A binder for this site has to cover a greasy patch of leucine, isoleucine and phenylalanine side chains while satisfying the charges and exposed backbone around it. Burying the patch releases water, but burying a polar group without a partner costs energy.

The target is an anti-sigma factor antagonist from Micromonosporaceae: MPDEIVTNLDRDAGTTTVALQGEVDVLTVDQVRVALEEALAVRPREIVVELRDLSFIDSTGLGALIFGFQRARDAGIRFRLAHPSRPVHQILMLSGLLEVVEVTL

The starting binder is an antibody Fv: VH: QITLKESGPTLVKPTQTLTLTCTVSGFSLTEVGVNWIRQPPGKALEWLGVIYSEGGKNYNAAFMSRLTITKDNSKNQVVLTMNNMDPVDTATYYCARRGGIFTPFAFEYWGQGTLVTVSS VL: DIQMTQSPSSLSASVGDRVTITCKASQDIYKVLAWYQQKPGKAPKLLIYDADRRATGVPDRFSGSGYGTDFTFTISSLQPEDIATYFCQQGFFGPSTFGQGTKLEIK

Predicted structure:
């Protein structure tokens, strides 16, 4: 199954982690949307999107992350991005998301 | 209370370099970036660029060859430098910041603006 | 760059009228759209963010709607102090870009 973009939806101590891998684009972004919806439904204290293994994200993936952030913010759930690669970090920076969402490097 | 205020010359001759300073209060430049936005008389706002909290910069491609944004976190100052000014660069120049977690993609806080006229 | 196209460019209406302004994005910006009011000689003031949420202290006669590429700003009952130019802005991707503005006048 060579197209899996979400490797893990994990819950630990009030934190739900959505781990992304590979490339997020129009063909794969629905997996991200589903994972974020599932994470939001848990109603954790915090959602962490793990980006260590993500090599590429386009505007559709960026839209999914922004929508997830907005949903989390409105529900009082802390939302954080973790370990973006340099190329992914640059894309996130262009959106302005890095100015408002916590990022762990 | 969050404030931003632009200061610098109001008249610049063609080919000269414009330097404007944005002095901020009520937040730290290590927490959020500051943007420069200008408005030519009677025209749309134009985003010029940003300096992020960690010191990274992003410039509008239309201006990047002559635009520099720097900051001094300890002085609460962000500096815009624009080389080779031309009469078409006459505009009100604003510094602005995004609204943080509640209004993260909009410019909630603006300076009062300073009109810069470029003429002989 | 994402282009923002506003309509109409100017508008004249009476106190108490319902006013509608539209903004169209050249590509999908989801709900990452803001509306601003700008009075002569003043900086823009944020009215609406995330397409449909009012900023703090903004009267409830101001509202917004839309998703994707087509967005609408409404003043439900125009007041004399609403004379201004109104702008949309996308903050989704690339350089932040603004609509060209709609100048609103009271008859």
């Amino acid at each position: 199954m060579p197209d899996e973009i979400v490797t893990n939806l994990d819950r630990d101590a009030g934190t739900t982690t959505v781990a992304l891998q590979g490339e997020v684009d129009v063909l794969t972004v629905d997996q991200v949307r589903v994972a974020l919806e599932e994470a939001l439904a848990v109603r954790p204290r915090e959602i962490v999107v793990e980006l260590r293994d993500l090599s590429f994200i386009d505007s559709t993936g960026l839209g999914a992350l922004i929508f997830g952030f907005q949903r989390a913010r409105d529900a009082g759930i802390r939302f954080r991005l973790a370990h973006p690669s340099r190329p992914v970090h640059q894309i996130l920076m262009l959106s302005g998301l890095l100015e408002v969402v916590e990022v762990t490097l | 209370q969050i404030t931003l205020k632009e200061s610098g010359p109001t008249l610049v001759k063609p080919t000269q370099t414009l330097t404007l300073t944005c002095t901020v209060s009520g937040f730290s430049l290590t927490e959020v970036g500051v943007n420069w936005i200008r408005q030519p008389p009677g025209k749309a706002l134009e985003w010029l660029g940003v300096i992020y909290s960690e010191g990274g910069k992003n410039y509008n491609a239309a201006f990047m060859s002559r635009l520099t944004i720097t900051k001094d976190n300890s002085k609460n100052q962000v500096v815009l430098t624009m080389n080779n000014m031309d009469p078409v660069d006459t505009a009100t120049y604003y510094c602005a910041r995004r609204g943080g977690i509640f209004t993260p993609f909009a410019f909630e806080y603006w300076g009062q603006g300073t009109l810069v006229t470029v003429s002989s | 760059d994402i282009q923002m196209t506003q309509s109409p460019s100017s508008l004249s209406a009476s106190v108490g009228d319902r006013v509608t302004i539209t903004c169209k994005a050249s590509q999908d910006i989801y709900k990452v759209l803001a509306w601003y009011q700008q009075k002569p000689g003043k900086a823009p003031k944020l009215l609406i963010y995330d397409a449909d949420r009012r900023a703090t202290g903004v009267p409830d006669r101001f509202s917004g709607s839309g998703y994707g590429t087509d967005f609408t700003f409404t003043i439900s009952s125009l007041q004399p102090e609403d004379i201004a130019t109104y702008f949309c802005q996308q903050g989704f991707f690339g350089p932040s870009t603004f609509g060209q503005g709609t100048k609103l006048e009271i008859k």

Binder residues carry H: or L: for the heavy or light chain, and target residues have no prefix. Numbering is sequential along each chain. All structures and binding effects here are computed estimates that only experiments could confirm. Each variant is built on and compared with the incumbent, the best design so far.

## Variant 1

H:Gly33 grazes Glu99, and L:Tyr30 rests against Gly63. What do H:Gly33Asn and L:Tyr30Gln do together?

Predicted affinity decreases sharply, and no reliable pose emerges. The ring may suit the flat surface at Gly63, or H:33 may lack room for a side chain; the pair cannot tell us which.

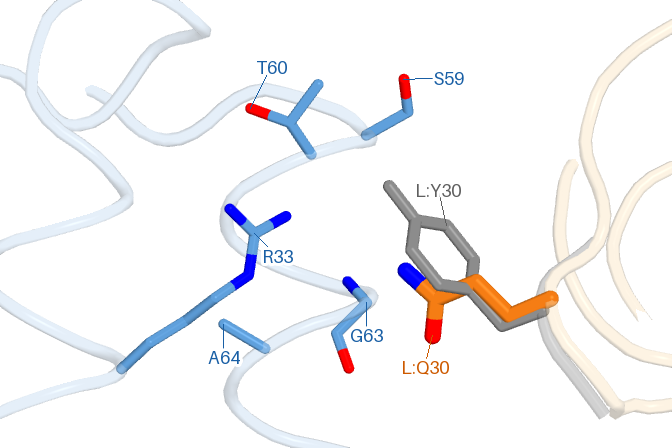
L:Tyr30Gln is overlaid on the earlier pose near Thr60 and Gly63, with the old side chain gray, the new one orange and target residues blue. In every panel, a dashed line is a polar contact in that particular model; the text goes by what most predictions agree on, which may be fewer bonds.

## Variant 2

H:Phe105 lies against Ile66, Phe69 and Leu97. What if H:Phe105Trp joins H:Gly33Lys, beside Glu99, and L:Tyr30Thr, beside Gly63?

The variant is inferior by the score. Its placement is uncertain, so a lysine salt bridge to Glu99 cannot be assumed, and no single substitution can be blamed.

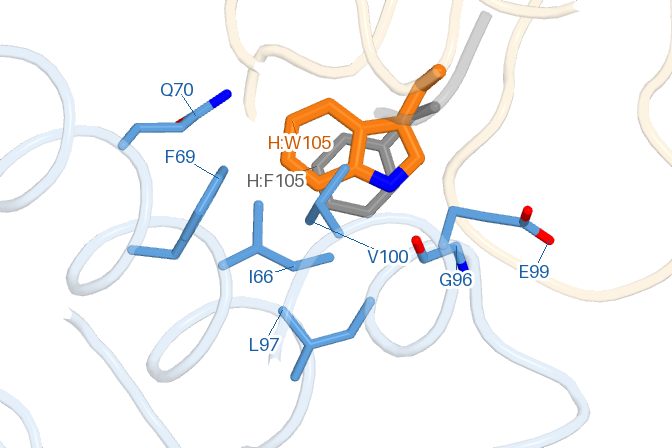
H:Phe105Trp is shown among Ile66, Phe69 and Leu97.

## Variant 3

H:Tyr52 hydrogen-bonds to the Met93 backbone and touches Met93 and Glu99. How does H:Tyr52Trp fare alone?

The modelled interface deteriorates badly, leaving no dependable pose. Tryptophan lacks the hydroxyl, and its larger ring may need a fit that this binder does not otherwise support.

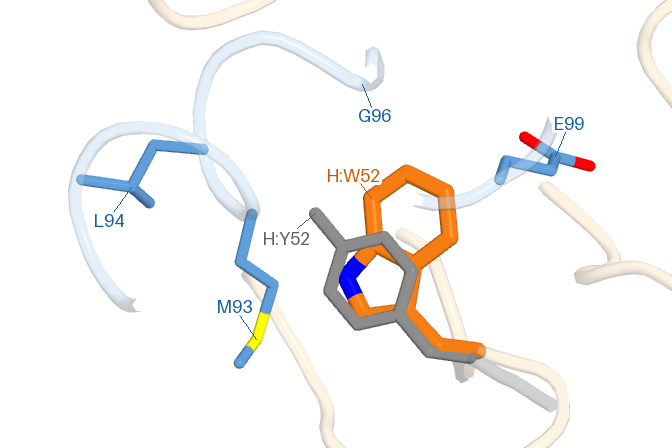
H:Tyr52Trp appears beside Met93, Leu94 and Glu99.

## Variant 4

H:Pro104 contacts Phe69 and Val100, while H:Phe105 covers Ile66, Phe69 and Leu97. What follows from H:Pro104Asp with H:Phe105Leu?

A large decrease in predicted affinity follows, and the starting design remains the incumbent. The pose is unresolved, but a charge beside nonpolar residues and the loss of an aromatic ring are both plausible costs.

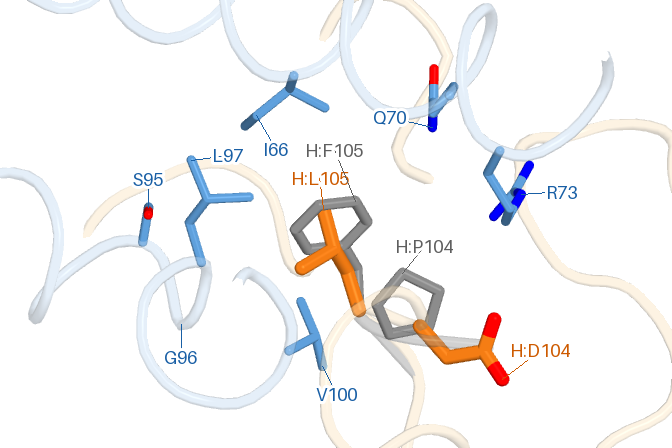
H:Pro104Asp and H:Phe105Leu are overlaid on the earlier pose near Ile66, Leu97 and Val100.

## Variant 5

L:Gly94 just reaches Leu94, and H:Tyr52 sits against Met93 and Glu99. What happens when L:Gly94Gln accompanies H:Tyr52Trp?

Predicted affinity increases, and both substitutions are carried forward. H:Trp52 hydrogen-bonds to the Leu94 backbone and lies across Leu94, Ser95, Gly96 and Glu99. H:Ser53 and H:Arg98 gain hydrogen bonds to Glu99, although some light-chain packing is lost.

Only the glutamine separates this from variant 3, so it makes the difference when tryptophan is present. Its faint contacts with Leu94 and Ser95 do not explain why.

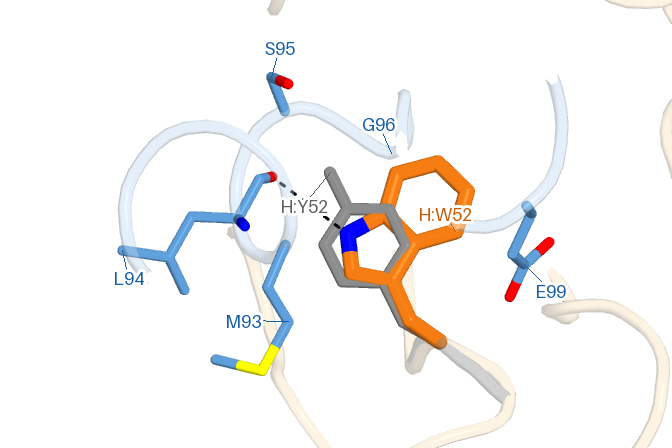
H:Tyr52Trp is shown near Leu94, Gly96 and Glu99, with the old binder laid onto the new pose.

## Variant 6

In the new incumbent, H:Pro104 rests on Val100. What is the effect of H:Pro104Asn?

The result is far inferior by the score and cannot be placed with confidence. In this setting, proline's rigidity or nonpolar contact may help to seat the loop.

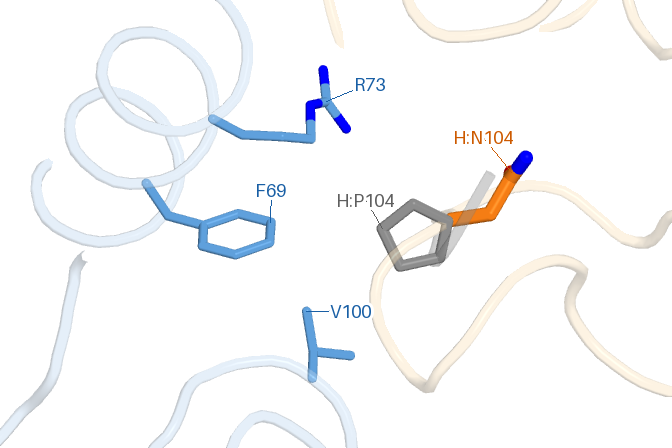
H:Pro104Asn is overlaid on the earlier pose beside Phe69, Arg73 and Val100.

## Variant 7

L:Phe92 lies against Gly63 and Ile66. What does the added hydroxyl of L:Phe92Tyr do?

Predicted affinity decreases steeply. There is no trustworthy pose to inspect, but the hydroxyl may crowd this helix face or be buried without a partner.

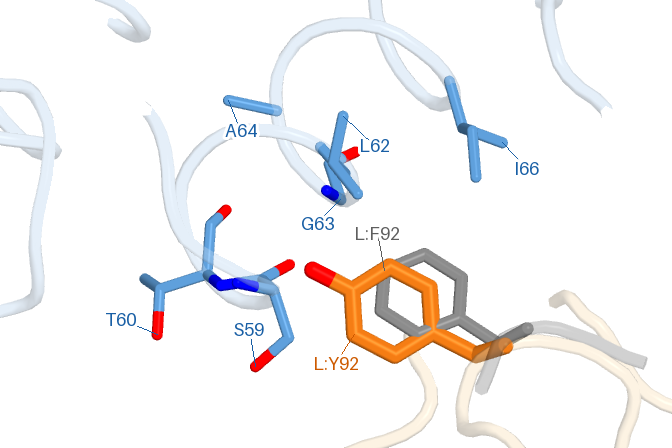
L:Phe92Tyr is overlaid on the earlier pose near Leu62, Gly63 and Ile66.

## Variant 8

H:Trp52 spans Leu94 to Gly96 and Glu99, H:Asn58 brushes Leu94, and H:Pro104 touches Val100. How do H:Trp52Tyr, H:Asn58Asp and H:Pro104Ile fare?

The modelled interface deteriorates greatly, with no settled pose. Lost tryptophan packing, a new charge near Leu94 or a looser loop could each contribute.

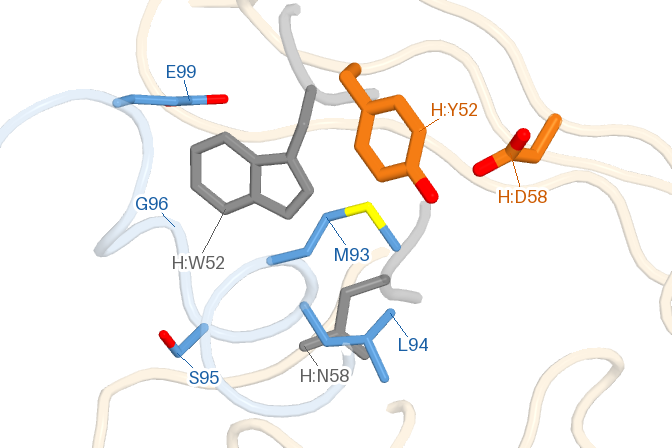
H:Trp52Tyr and H:Asn58Asp appear with Met93, Leu94 and Glu99.

## Variant 9

H:Asn58 brushes Leu94, H:Phe102 leans on Arg73, and L:Phe93 contacts Ser59. What comes of H:Asn58Phe, H:Phe102Arg and L:Phe93Leu?

This variant is superior by the score and becomes the incumbent. H:Arg102 hydrogen-bonds to Arg73 through its own backbone, while H:Phe58 and L:Leu93 keep their predecessors' contacts. Elsewhere H:Ile101 reaches Phe69 and L:Gln94 bonds to the Leu94 backbone, but H:Arg98 lets go of Glu99. The benefit may lie in these small adjustments, and no one substitution can claim it.

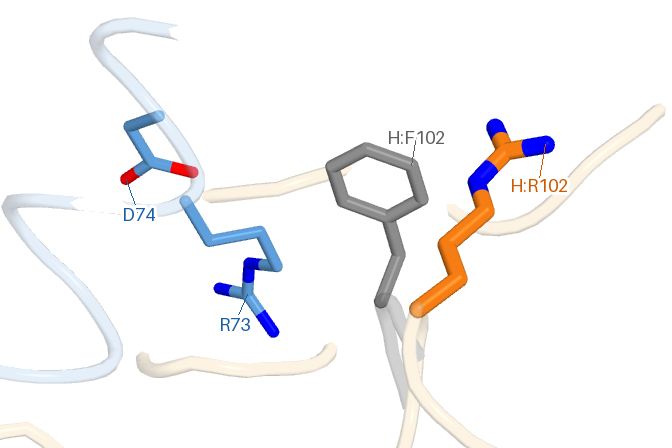
H:Phe102Arg is shown beside Arg73 and Asp74.

## Variant 10

H:Ser53 hydrogen-bonds to Glu99 through both backbone and side chain. H:Ile101 touches Phe69 and Arg73, and its backbone bonds to the latter. What do H:Ser53Tyr and H:Ile101Val bring?

Predicted affinity decreases. The tyrosine bonds to the Leu98 backbone but merely rests against Glu99, and the shorter valine keeps only its packing with Arg73. These losses probably outweigh a restored salt bridge between H:Arg98 and Glu99.

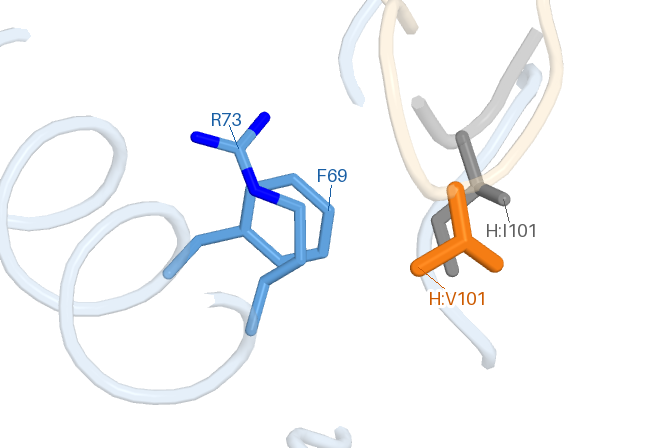
H:Ile101Val is shown with Phe69 and Arg73.

## Variant 11

H:Pro104 still rests on Val100. What does H:Pro104Asn do in the present incumbent?

The modelled interface improves greatly, and the substitution is kept. The asparagine only skims Arg73 and Val100, but the binder shifts. H:Asn35 gains a hydrogen bond to Glu99, H:Arg98 packs against that residue, and H:Trp52 trades Gly96 for Met93. The backbones of H:Gly33 and H:Ser53 release Glu99.

This same substitution is strongly disfavored in variant 6, so its effect depends on the changes from variant 9. Removing proline may free the loop to adopt an arrangement that those changes support.

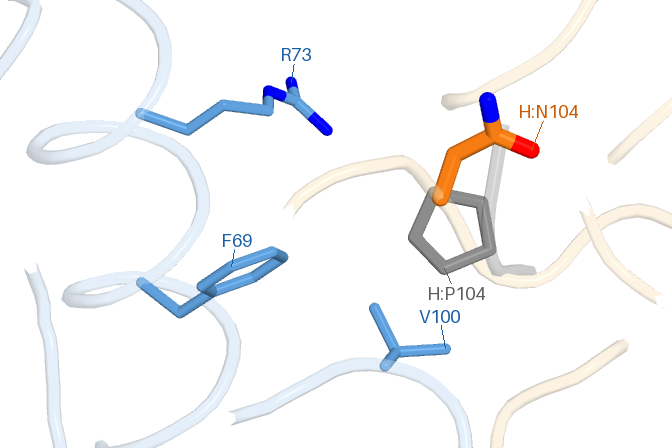
H:Pro104Asn is shown near Phe69, Arg73 and Val100.

## Variant 12

H:Phe58 now packs against Leu94, H:Asn104 skims Arg73 and Val100, and L:Phe92 covers Ser59, Leu62, Gly63 and Ile66. What results from H:Phe58Leu, H:Asn104Leu and L:Phe92Leu?

By the score, the variant is far inferior. H:Leu104 packs against Phe69 and Val100, but H:Leu58 scarcely reaches Leu94, and L:Leu92 loses Ser59 and Leu62. The pose shifts, breaking the bond from H:Asn35 to Glu99. Reduced aromatic coverage and the rearrangement are both plausible causes.

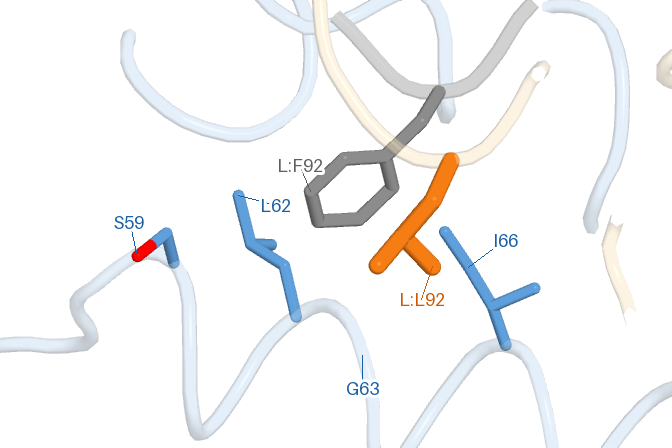
L:Phe92Leu appears against Ser59, Leu62, Gly63 and Ile66.

## Variant 13

Glu99 takes a hydrogen bond from H:Asn35 and a salt bridge from H:Arg98, while H:Asn104 lies near Arg73 and Val100. How does the binder respond to H:Asn35Arg, H:Arg98Tyr and H:Asn104Tyr?

Its predicted affinity decreases markedly, and no convincing pose remains. The new arginine apparently cannot make up for the replaced partners of Glu99, though added bulk may also matter.

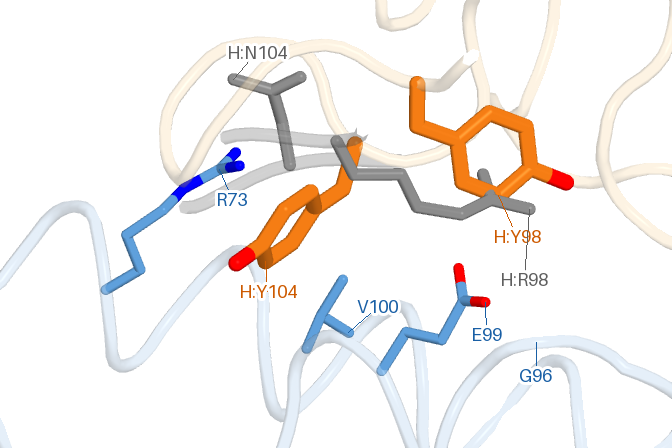
H:Arg98Tyr and H:Asn104Tyr are shown with Arg73, Glu99 and Val100.

## Variant 14

H:Arg102 pairs with Glu102, lies against the like-charged Arg78 and shares a backbone hydrogen bond with Val100. L:Asp50 engages Gln70 and Arg73, and L:Gln94 bonds to the backbone from Met93 to Ser95. What do H:Arg102Met, L:Asp50Leu and L:Gln94His do?

The modelled interface deteriorates severely, and the pose becomes uncertain. Methionine and leucine cannot form the salt bridges, and histidine may not match glutamine's bonding geometry. Their separate costs are unknown.

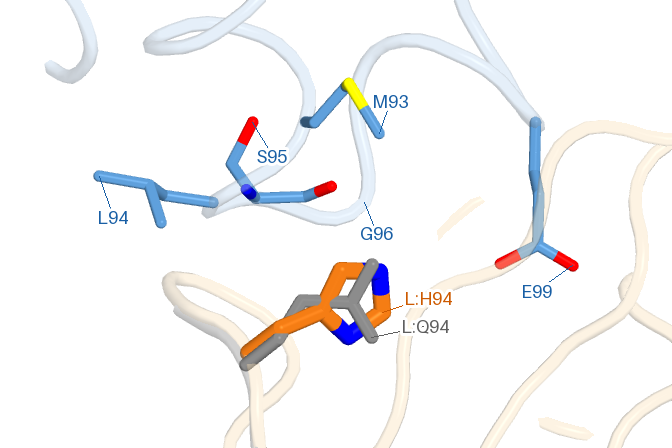
L:Gln94His is overlaid on the earlier pose near Met93, Leu94 and Ser95.

## Variant 15

L:Gly91 makes only glancing contact with Gly96. What happens with L:Gly91Thr?

Predicted affinity decreases by a wide margin. The threonine hardly reaches Ser95, while Glu99 loses its hydrogen bond to H:Asn35 and its salt bridge to H:Arg98, and H:Arg102 leaves Arg78. Glycine probably provides space or a backbone shape on which the neighboring heavy-chain contacts depend.

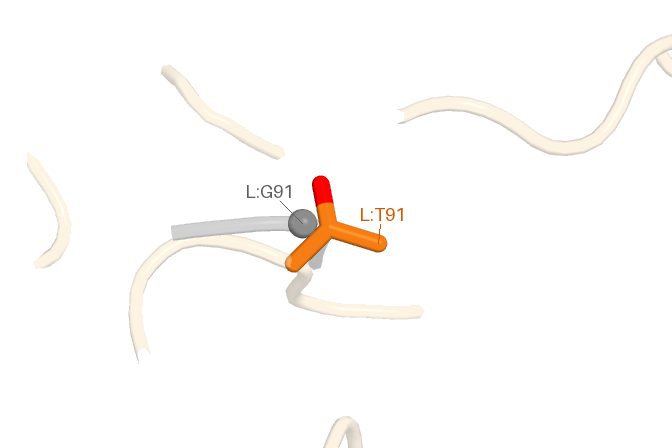
L:Gly91Thr is shown with no target residue close enough to be drawn.

## Variant 16

With H:Asn104 skimming Arg73 and Val100, and L:Gly91 near Gly96, how do H:Asn104Leu and L:Gly91Arg fare?

The pair is far inferior by the score and yields no reliable pose. Crowding at L:91 would agree with variant 15, although the leucine may contribute too.

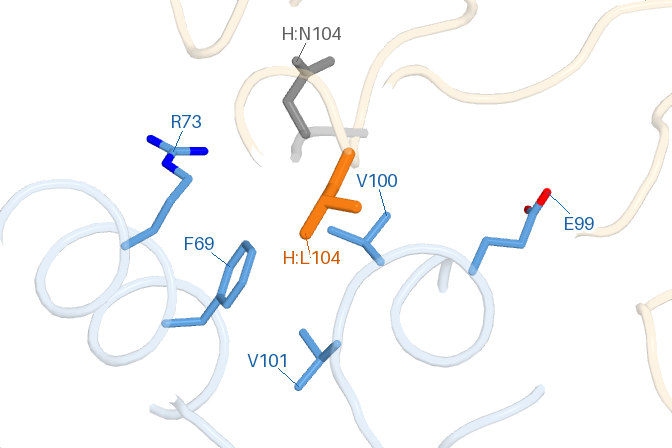
H:Asn104Leu is overlaid on the earlier pose near Phe69, Arg73 and Val100.

## What the target wants

The best design overall is variant 11, whose predicted affinity is far above that of the start. It carries H:Tyr52Trp, H:Asn58Phe, H:Phe102Arg, H:Pro104Asn, L:Phe93Leu and L:Gly94Gln.

Its sequence is: VH: QITLKESGPTLVKPTQTLTLTCTVSGFSLTEVGVNWIRQPPGKALEWLGVIWSEGGKFYNAAFMSRLTITKDNSKNQVVLTMNNMDPVDTATYYCARRGGIRTNFAFEYWGQGTLVTVSS VL: DIQMTQSPSSLSASVGDRVTITCKASQDIYKVLAWYQQKPGKAPKLLIYDADRRATGVPDRFSGSGYGTDFTFTISSLQPEDIATYFCQQGFLQPSTFGQGTKLEIK

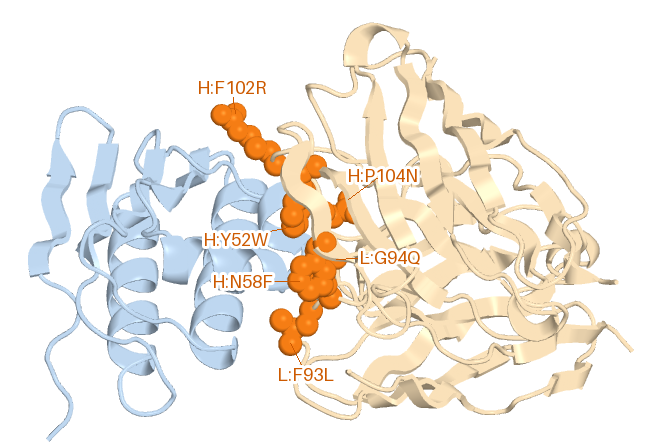
The final complex shows the target in pale blue and the binder in pale orange, with side chains that differ from the start as orange spheres.

The predictions favor aromatic rings over the nonpolar surface. In the confidently modelled final pose, H:Phe105 covers Ile66, Phe69 and Leu97, while L:Phe92 and L:Tyr30 meet the helix at Gly63. H:Trp52 lies against Met93, Leu98 and Glu99, and H:Phe58 against Leu94.

Around that patch they favor matched polar partners: H:Asn35 and H:Arg98 for Glu99, H:Arg102 for Glu102, L:Asp50 for Gln70 and Arg73, L:Arg53 for Asp74, and L:Gln94 for the backbone from Met93 to Ser95. Most of these roles rest on modelled contacts or combined substitutions.

Single substitutions argue against a hydroxyl on the L:92 ring and against threonine in place of L:Gly91. Combinations that shrink the aromatic contacts or replace charged partners with uncharged ones are also disfavored. Some preferences depend on context: tryptophan at H:52 is favored only alongside L:Gln94, and asparagine at H:104 only once H:Phe58, H:Arg102 and L:Leu93 have arrived as a group.